A glutamate in a surface loop is the most distinctive residue of this site, with loops of the antibody heavy chain gathered around it. It belongs to a cullin neddylation domain-containing protein from Digenea, of which the target sequence may represent a single domain. The binder is an antibody Fv, made of a heavy and a light variable domain. Every structure here is a model, and every gain, loss or lack of effect is a computed estimate rather than a measurement.

Target: MPLTPENQVQSITVKESEPERQETRARADENRRYVIEATIVRVMKARKTLGHGQLVVEVIEQLKSRFVPTPVMIKQRIESLIEREFLARMEDDRRVYRYLA

Starting antibody: VH: DVQLQESGPSLVKPSQTLSLTCSVTGDSITSRNWSWIRKFPGNRLEYMGYVSSSGSTYYNPSLKSRISITRDTSKNQYYLDLNSVTTEDTATYYCANVGGIYWGQGTLVTVSA VL: DIVLTQSPATLSVTPGNSVSLSCRASQSIIIFLHWYQQKSHESPRLLIKFADDALSGIPSRFSGSGSGTDFTLSINSVETEDFGMYFCQQGVSKPFTFGGGTKLEIK

Structure prediction before any mutation:
């Protein structure tokens, strides 16, 4: 019985322009920031108050199967949430955050 | 308890600068972030911008370089300046904290010749 | 800019009946959708933040749901004090934007 021959077909790769590549990366980075922020909100809504170190650990644990955020990225998202008044620092310990109900 | 009140002219001529004051009582303006929001005829709301507790600002790109938000911590007030107004800037102007909890009562500003 | 589309534009309802208001985002905003109520001659009032987290003091008949792009504000057993405008707002991508509003009015 004859075997069906396999054809190798070279794929043609269409390269994005540099502006298109920059736009695609910017959208992906924006989405990662939103996901980190949403995770922080979920953790803080449950905890009400939480120290910075514990918050970073919990955020990394919840996200690690999707992507691994750096502590710097998490800190930047915490500061953005504070700026938008979704979180606040405790007055007597700036390393502790509280969820603003 | 925190209270906000807008003040300023109710009528501004085209090409002039619209200037409004928000007076804050019950909290220091350095402890929160403060915004301006406007409501056009026909119920469309636009977020104009804010000044943060550190004094940094954010402005809606739709207002280009026409907008300025400043504050005076000694008077516990923050301000809106909108340059080169047209009739399309006719709206009710609100001051509010960025979190959206505290709002002024709103002030209608009409731009007409 | 993220566009928020609210529907219907007007809801006419008899007090005691339940209603749902829709807000749809032009791209995912995950949970960063907030609901405001504005009655005649009043300032906006924040009802619900993060899609489903009602603020303290908001009557329990108000609830929010949804994530991503499709969001709903539900009012069970509408009361006469509930009539007015309802706006959704996204607070994740600058510029922060509002929906066009739904007018809730008496039938």
């Amino acid at each position: 019985m004859p075997l069906t021959p396999e054809n190798q077909v070279q794929s043609i790769t269409v390269k994005e322009s540099e502006p298109e590549r920059q736009e695609t990366r910017a959208r992906a980075d924006e989405n990662r920031r939103y996901v980190i922020e949403a995770t922080i909100v979920r953790v803080m809504k449950a905890r009400k108050t939480l120290g910075h170190g514990q918050l970073v650990v919990e955020v990394i644990e919840q996200l690690k199967s999707r992507f691994v955020p750096t502590p710097v990225m998490i800190k930047q998202r915490i500061e953005s949430l504070i700026e938008r008044e979704f979180l606040a620092r405790m007055e007597d310990d700036r390393r502790v955050y509280r969820y603003l109900a | 308890d925190v209270q906000l009140q807008e003040s300023g002219p109710s009528l501004v001529k085209p090409s002039q600068t619209l200037s409004l004051t928000c007076s804050v009582t019950g909290d220091s303006i350095t402890s929160r972030n403060w915004s301006w929001i406007r409501k056009f005829p026909g119920n469309r709301l636009e977020y104009m911008g804010y000044v943060s507790s550190s004094g940094s600002t954010y402005y809606n790109p739709s207002l280009k370089s026409r907008i300025s938000i400043t504050r005076d911590t000694s008077k516990n007030q923050y301000y809106l300046d909108l340059n080169s107004v047209t009739t399309e800037d006719t709206a009710t102007y609100y001051c509010a904290n960025v979190g959206g909890i505290y709002w002024g009562q709103g002030t209608l500003v009409t731009v007409s010749a | 800019d993220i566009v928020l589309t609210q529907s219907p534009a007007t809801l006419s309802v008899t007090p005691g009946n339940s209603v749902s208001l829709s807000c749809r985002a032009s791209q995912s905003i995950i949970i960063f959708l907030h609901w405001y109520q504005q009655k005649s001659h009043e300032s906006p009032r924040l009802l619900i933040k993060f899609a489903d987290d009602a603020l303290s003091g908001i009557p329990s008949r108000f609830s929010g749901s949804g994530s991503g792009t499709d969001f709903t504000l539900s009012i069970n057993s509408v009361e006469t004090e509930d009539f007015g405008m309802y706006f959704c707002q996204q607070g994740v991508s600058k510029p922060f934007t509002f929906g066009g509003g739904t007018k809730l009015e008496i039938k």

Residues are numbered sequentially along each chain, not by an antibody convention. Antibody residues are labelled heavy or light.

The target's glutamate is Glu85, which follows the helical residues Glu83 and Arg84. The light chain covers its neighbor Phe86, a helix bearing Tyr34, Val35, Ala38, Val41 and Lys45, and the strand residue Tyr99. Each mutant is made from the current lead, the best design so far, and compared with it.

## Light position 31

The first mutant carries light Ile31→Val in CDR-L1, where the isoleucine lies against Ala38 and Val41 of the target helix. The change is predicted to weaken binding, and the starting antibody remains the current lead.

Valine makes no lasting contact with the target. It keeps the branched shape of isoleucine but is one carbon shorter, and that carbon is probably needed to reach these small nonpolar side chains.

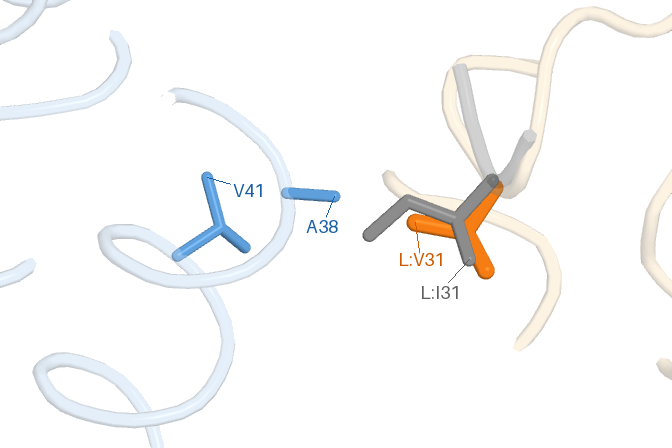
Light Ile31→Val beside target Ala38 and Val41, with the old side chain in gray, the new one in orange and target residues in blue. Each close-up shows one of several predicted models, with close polar atoms joined by dashes; only those that persist from model to model count as bonds in the text.

## Heavy positions 33 and 98, light position 50

This mutant combines heavy Asn33→Arg/heavy Val98→Trp/light Phe50→Trp. Heavy Asn33, in CDR-H1, hydrogen-bonds to the backbone of target Glu83 and uses its own backbone to bond to target Glu85. Heavy Val98, in CDR-H3, rests on target Arg84 and Glu85, while light Phe50, in CDR-L2, contacts target Val41, Phe86 and Tyr99. The combination scores far below the current lead and is discarded.

The model no longer places the antibody on the target with confidence, so no new contacts can be described. All three replacements are larger and may crowd the interface, but this mutant alone cannot apportion the blame.

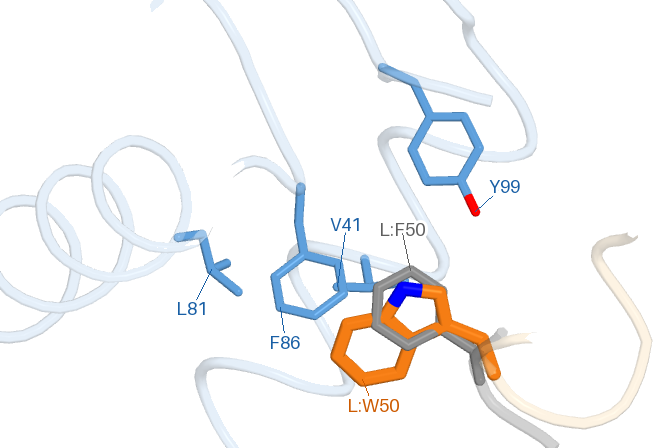
Light Phe50→Trp with target Val41, Leu81, Phe86 and Tyr99.

## Methionine at light position 30

Light Ile30→Met alters a CDR-L1 residue that touches Tyr34, Val35 and Ala38 on the target helix. The calculation finds little difference, so isoleucine stays.

Methionine keeps the contacts with target Tyr34 and Val35 but leaves Ala38. A flexible nonpolar chain apparently serves about as well as the branched one, which suggests that this position need not touch the whole patch.

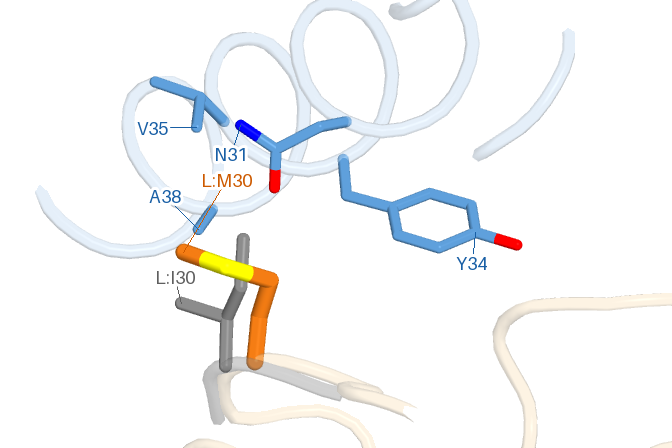
Light Ile30→Met with target Asn31, Tyr34, Val35 and Ala38.

## Valine at light position 30

Light Ile30→Val shortens the same isoleucine, again starting from its contacts with target Tyr34, Val35 and Ala38. This change is favored by the calculation, and the mutant becomes the current lead.

Valine touches only target Tyr34, so the contacts do not explain the gain. The same substitution has opposite predicted effects at light positions 30 and 31, a reminder that neighbors in one loop can have different requirements.

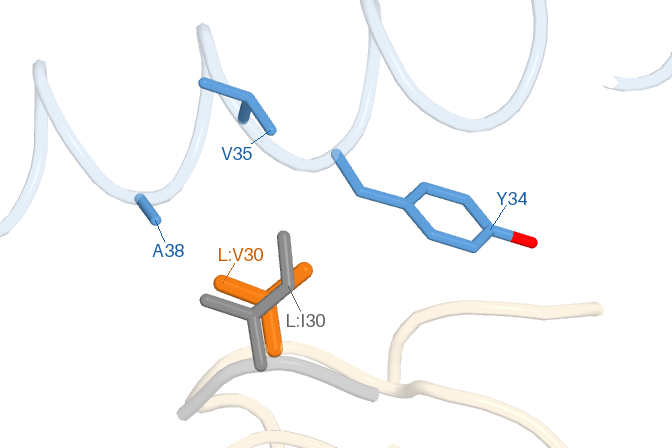
Light Ile30→Val with target Tyr34, Val35 and Ala38.

## Lysine at heavy position 32

In CDR-H1, heavy Arg32→Lys replaces an arginine that only grazes target Glu85. The mutant scores above the current lead and takes its place.

Lysine settles against target Glu85, although no salt bridge appears. Both side chains are positive, so the gain probably comes from fit: the slimmer lysine may lie along the glutamate more easily than arginine, with its broad guanidinium group.

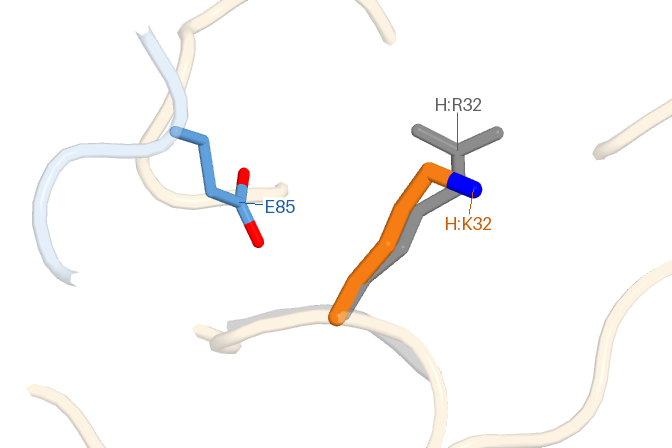
Heavy Arg32→Lys beside target Glu85.

## Arginine at heavy position 50

Heavy Tyr50→Arg changes a CDR-H2 tyrosine that both leans on target Glu83 and hydrogen-bonds to it. Predicted binding is essentially unchanged, and tyrosine is retained.

Arginine forms a salt bridge with target Glu83 in place of those interactions. A new charge pair is not automatically a gain, because both partners must give up some of their contact with water. Here the exchange seems to be an even one.

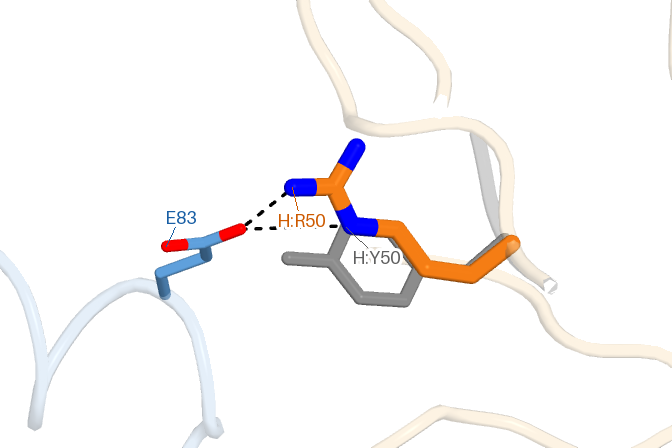
Heavy Tyr50→Arg beside target Glu83.

## Aspartate at heavy position 50

Heavy Tyr50→Asp puts a short acidic side chain in place of the same tyrosine, with its packing and hydrogen bond to target Glu83. The mutant scores about level with the current lead and is not carried forward.

Aspartate has no steady partner on the target. Elsewhere, light Phe32 gains contacts with target Leu81 and Phe86, and the backbone of light Val92 bonds to target Arg84. These may offset the loss. Since aromatic, positive and negative residues fare alike, heavy position 50 appears to be permissive.

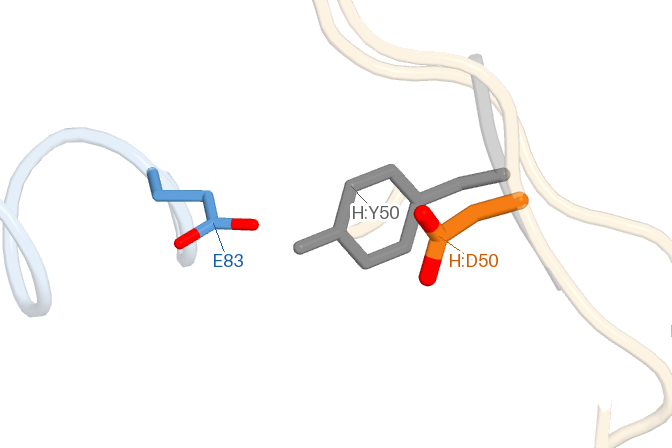
Heavy Tyr50→Asp with target Glu83.

## Heavy position 99

Heavy Gly99→His adds a side chain in CDR-H3, where the glycine backbone hydrogen-bonds to target Glu85. The calculation strongly disfavors it, and glycine stays.

Histidine preserves that bond, adds another to the backbone of target Glu85, and presses against Glu85 and Phe86. The added contacts do not account for the loss. Glycine can adopt backbone angles that are costly for other residues, so the histidine may strain the loop, or its polar ring may be poorly accommodated.

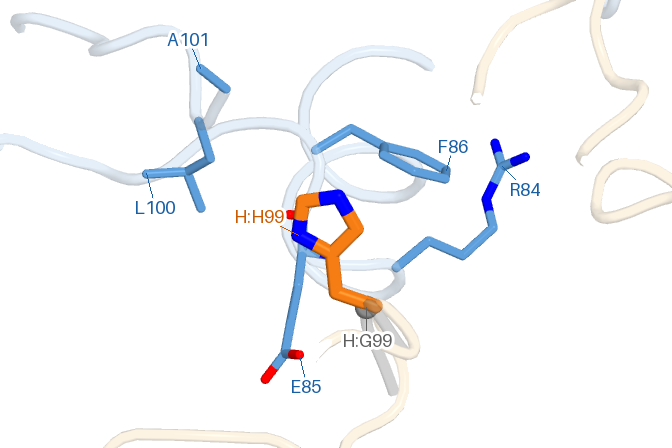
Heavy Gly99→His with target Arg84, Glu85, Phe86, Leu100 and Ala101.

## Light position 53

Light Asp53→Glu lengthens an acidic residue of CDR-L2. The aspartate lies against target Lys45, forms a salt bridge with it and hydrogen-bonds to target Tyr99. The change is predicted to strengthen binding and is adopted into the current lead.

Glutamate keeps all these interactions and also packs against target Tyr99. Its extra methylene group probably supplies nonpolar contact with the ring while leaving the carboxylate within reach of both polar partners.

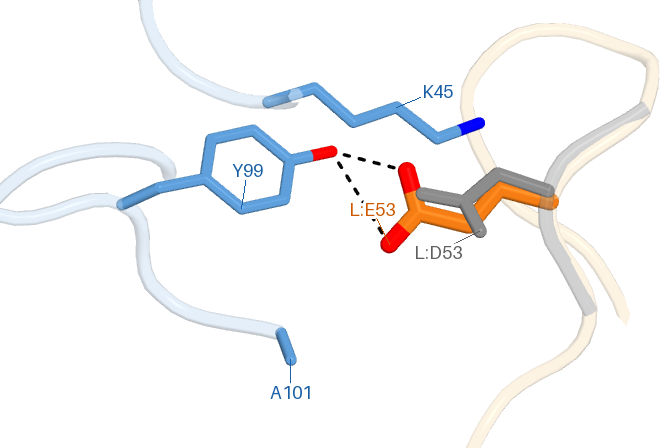
Light Asp53→Glu with target Lys45, Tyr99 and Ala101.

## Heavy position 98

Heavy Val98→Trp is now made alone. In the current lead, the valine rests on target Arg84 and Glu85, and its backbone hydrogen-bonds to Glu85. The mutant falls far below the current lead in the calculation and is dropped.

Tryptophan contacts target Glu83 and Arg84 but loses its hold on Glu85. Other packing disappears too: heavy Tyr50 with target Glu83, light Lys49 with target Ala101, and light Phe96 with target Arg84. Losses across both chains suggest that the bulky ring shifts the antibody on the target.

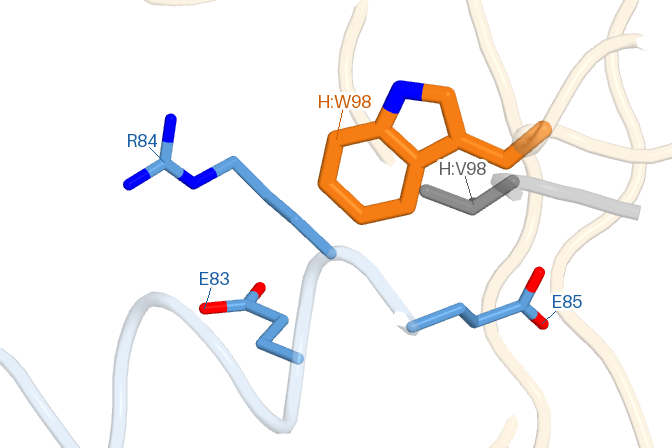
Heavy Val98→Trp with target Glu83, Arg84 and Glu85.

## Heavy positions 52 and 57, light position 34

The next mutant is heavy Ser52→Arg/heavy Thr57→Pro/light His34→Ala. Neither heavy residue, both in CDR-H2, makes a steady contact with the target, whereas the CDR-L1 histidine touches target Phe86. Together the changes are predicted to strengthen binding, and all three enter the current lead.

Heavy Arg52 reaches target Glu83, lying against it and forming a salt bridge. Heavy Pro57 and light Ala34 have no lasting target contact. The salt bridge is a plausible contributor, but proline might also stiffen its loop, and alanine might relieve crowding near target Phe86. None is tested alone, so the credit belongs to the set.

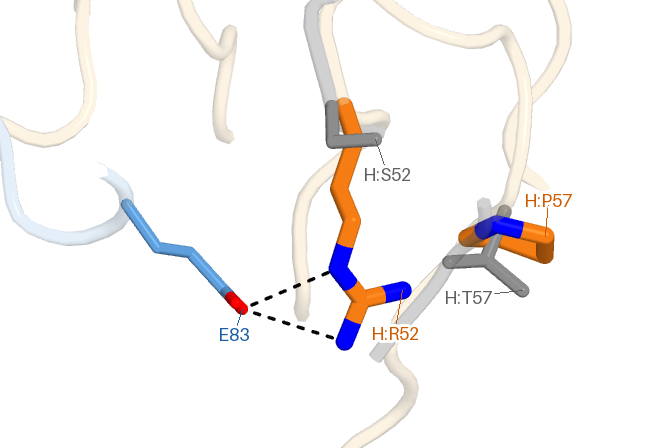
Heavy Ser52→Arg/heavy Thr57→Pro with target Glu83.

## Lysine at light position 50

Light Phe50→Lys replaces the CDR-L2 ring that sits against target Val41, Phe86 and Tyr99. A large weakening of binding is predicted, so phenylalanine remains.

Lysine touches the same residues, but touching a surface is not the same as complementing it. A thin, flexible chain probably covers this largely nonpolar patch less well than a flat ring, and it brings a charge that finds no acidic partner there.

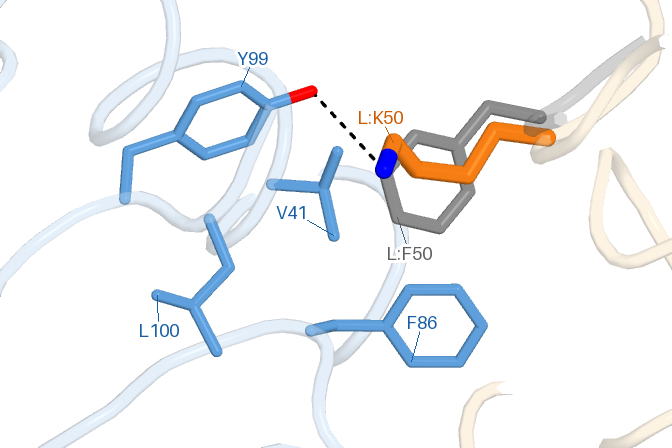
Light Phe50→Lys with target Val41, Phe86, Tyr99 and Leu100.

## Light position 91

Light Gly91→Ala adds a methyl group in CDR-L3, where the glycine backbone hydrogen-bonds to target Arg84. The calculation is indifferent to the change, and the current lead stands.

Alanine keeps the bond and gains a contact with target Phe86. There seems to be room for a methyl group but little reward for it. The backbone bond, which either residue can supply, may be the main contribution of this position.

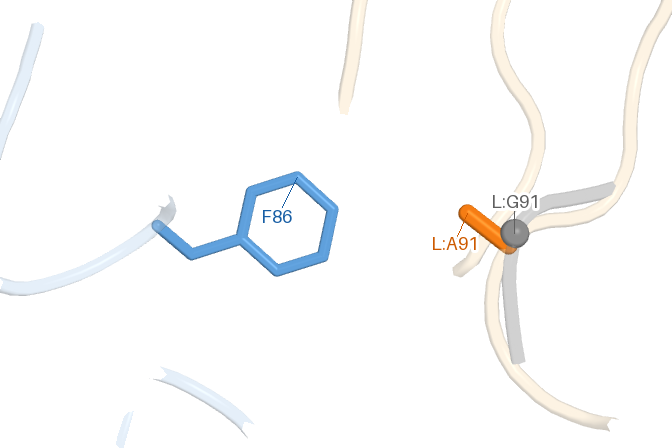
Light Gly91→Ala beside target Phe86.

## Tryptophan at light position 50

Light Phe50→Trp, made here on its own, enlarges the ring that contacts target Val41, Phe86 and Tyr99. It is heavily disfavored by the calculation and is not kept.

Tryptophan retains these partners, but light Ile31 loses its contact with target Val41, perhaps because the larger ring intrudes. Taken with the lysine result, this suggests that the patch selects for both nonpolar character and size. Both tryptophan changes of the earlier triple mutant are thus strongly disfavored singly, while the effect of heavy Asn33→Arg remains unknown.

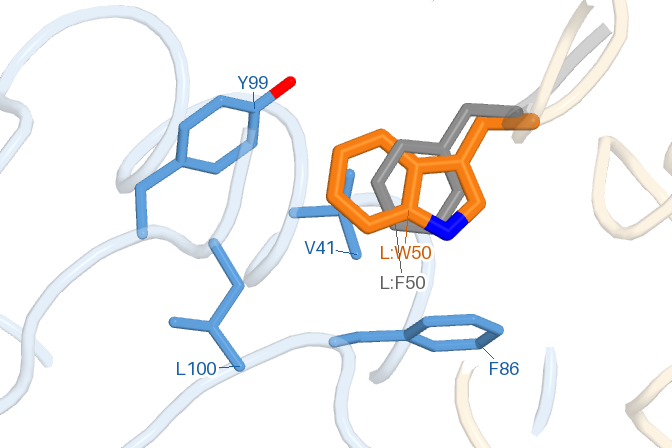
Light Phe50→Trp with target Val41, Phe86, Tyr99 and Leu100.

## Phenylalanine at heavy position 32

Heavy Lys32→Phe exchanges the lysine lying against target Glu85 for an uncharged ring. The two versions score about the same, and lysine is kept.

Phenylalanine also rests on target Glu85. A positive charge therefore seems unnecessary here: lysine and phenylalanine both pack against the glutamate, whereas the original arginine hardly reaches it.

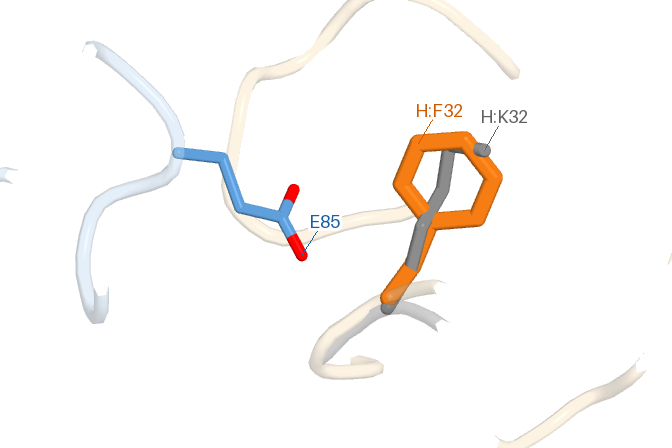
Heavy Lys32→Phe beside target Glu85.

## What the target wants

The best design carries heavy Arg32→Lys/Ser52→Arg/Thr57→Pro and light Ile30→Val/His34→Ala/Asp53→Glu. It scores far above the starting antibody, and its interface is predicted with confidence.

Final antibody: VH: DVQLQESGPSLVKPSQTLSLTCSVTGDSITSKNWSWIRKFPGNRLEYMGYVRSSGSPYYNPSLKSRISITRDTSKNQYYLDLNSVTTEDTATYYCANVGGIYWGQGTLVTVSA VL: DIVLTQSPATLSVTPGNSVSLSCRASQSIVIFLAWYQQKSHESPRLLIKFADEALSGIPSRFSGSGSGTDFTLSINSVETEDFGMYFCQQGVSKPFTFGGGTKLEIK

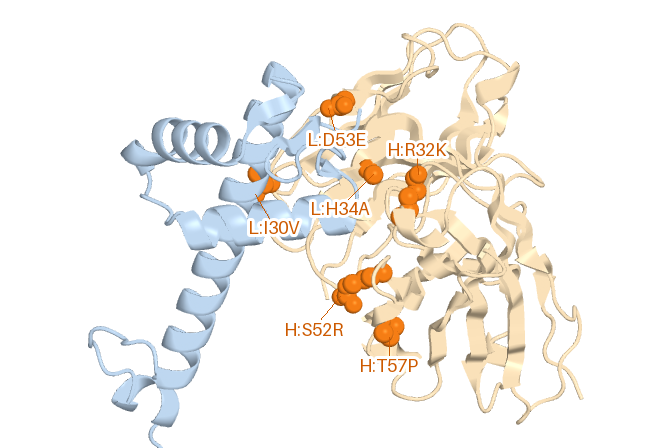
The final complex, with the target in pale blue, the antibody in pale orange and the side chains that differ from the start as orange spheres.

On the target's nonpolar face, the predictions favor closely fitted side chains: phenylalanine at light 50 against Val41, Phe86 and Tyr99, and isoleucine at light 31 against Ala38 and Val41. Light Phe32 adds packing on the same helix. Valine is preferred at light 30, beside target Tyr34, and glutamate at light 53, where it engages target Lys45 and Tyr99.

Around target Glu85, the models favor keeping heavy Val98 and Gly99 small, with lysine or phenylalanine packing from heavy 32. Heavy Asn33 and Asn97 supply hydrogen bonds in this region, though neither is varied alone. Target Arg84 takes a backbone bond from light 91, which can be glycine or alanine. Target Glu83 forms salt bridges with light Lys94 and heavy Arg52, the latter favored as part of a set with heavy Pro57 and light Ala34. Heavy 50 tolerates very different side chains.

The predictions argue against bulky rings at heavy 98 and 99, against lysine or tryptophan at light 50, and against shortening light Ile31.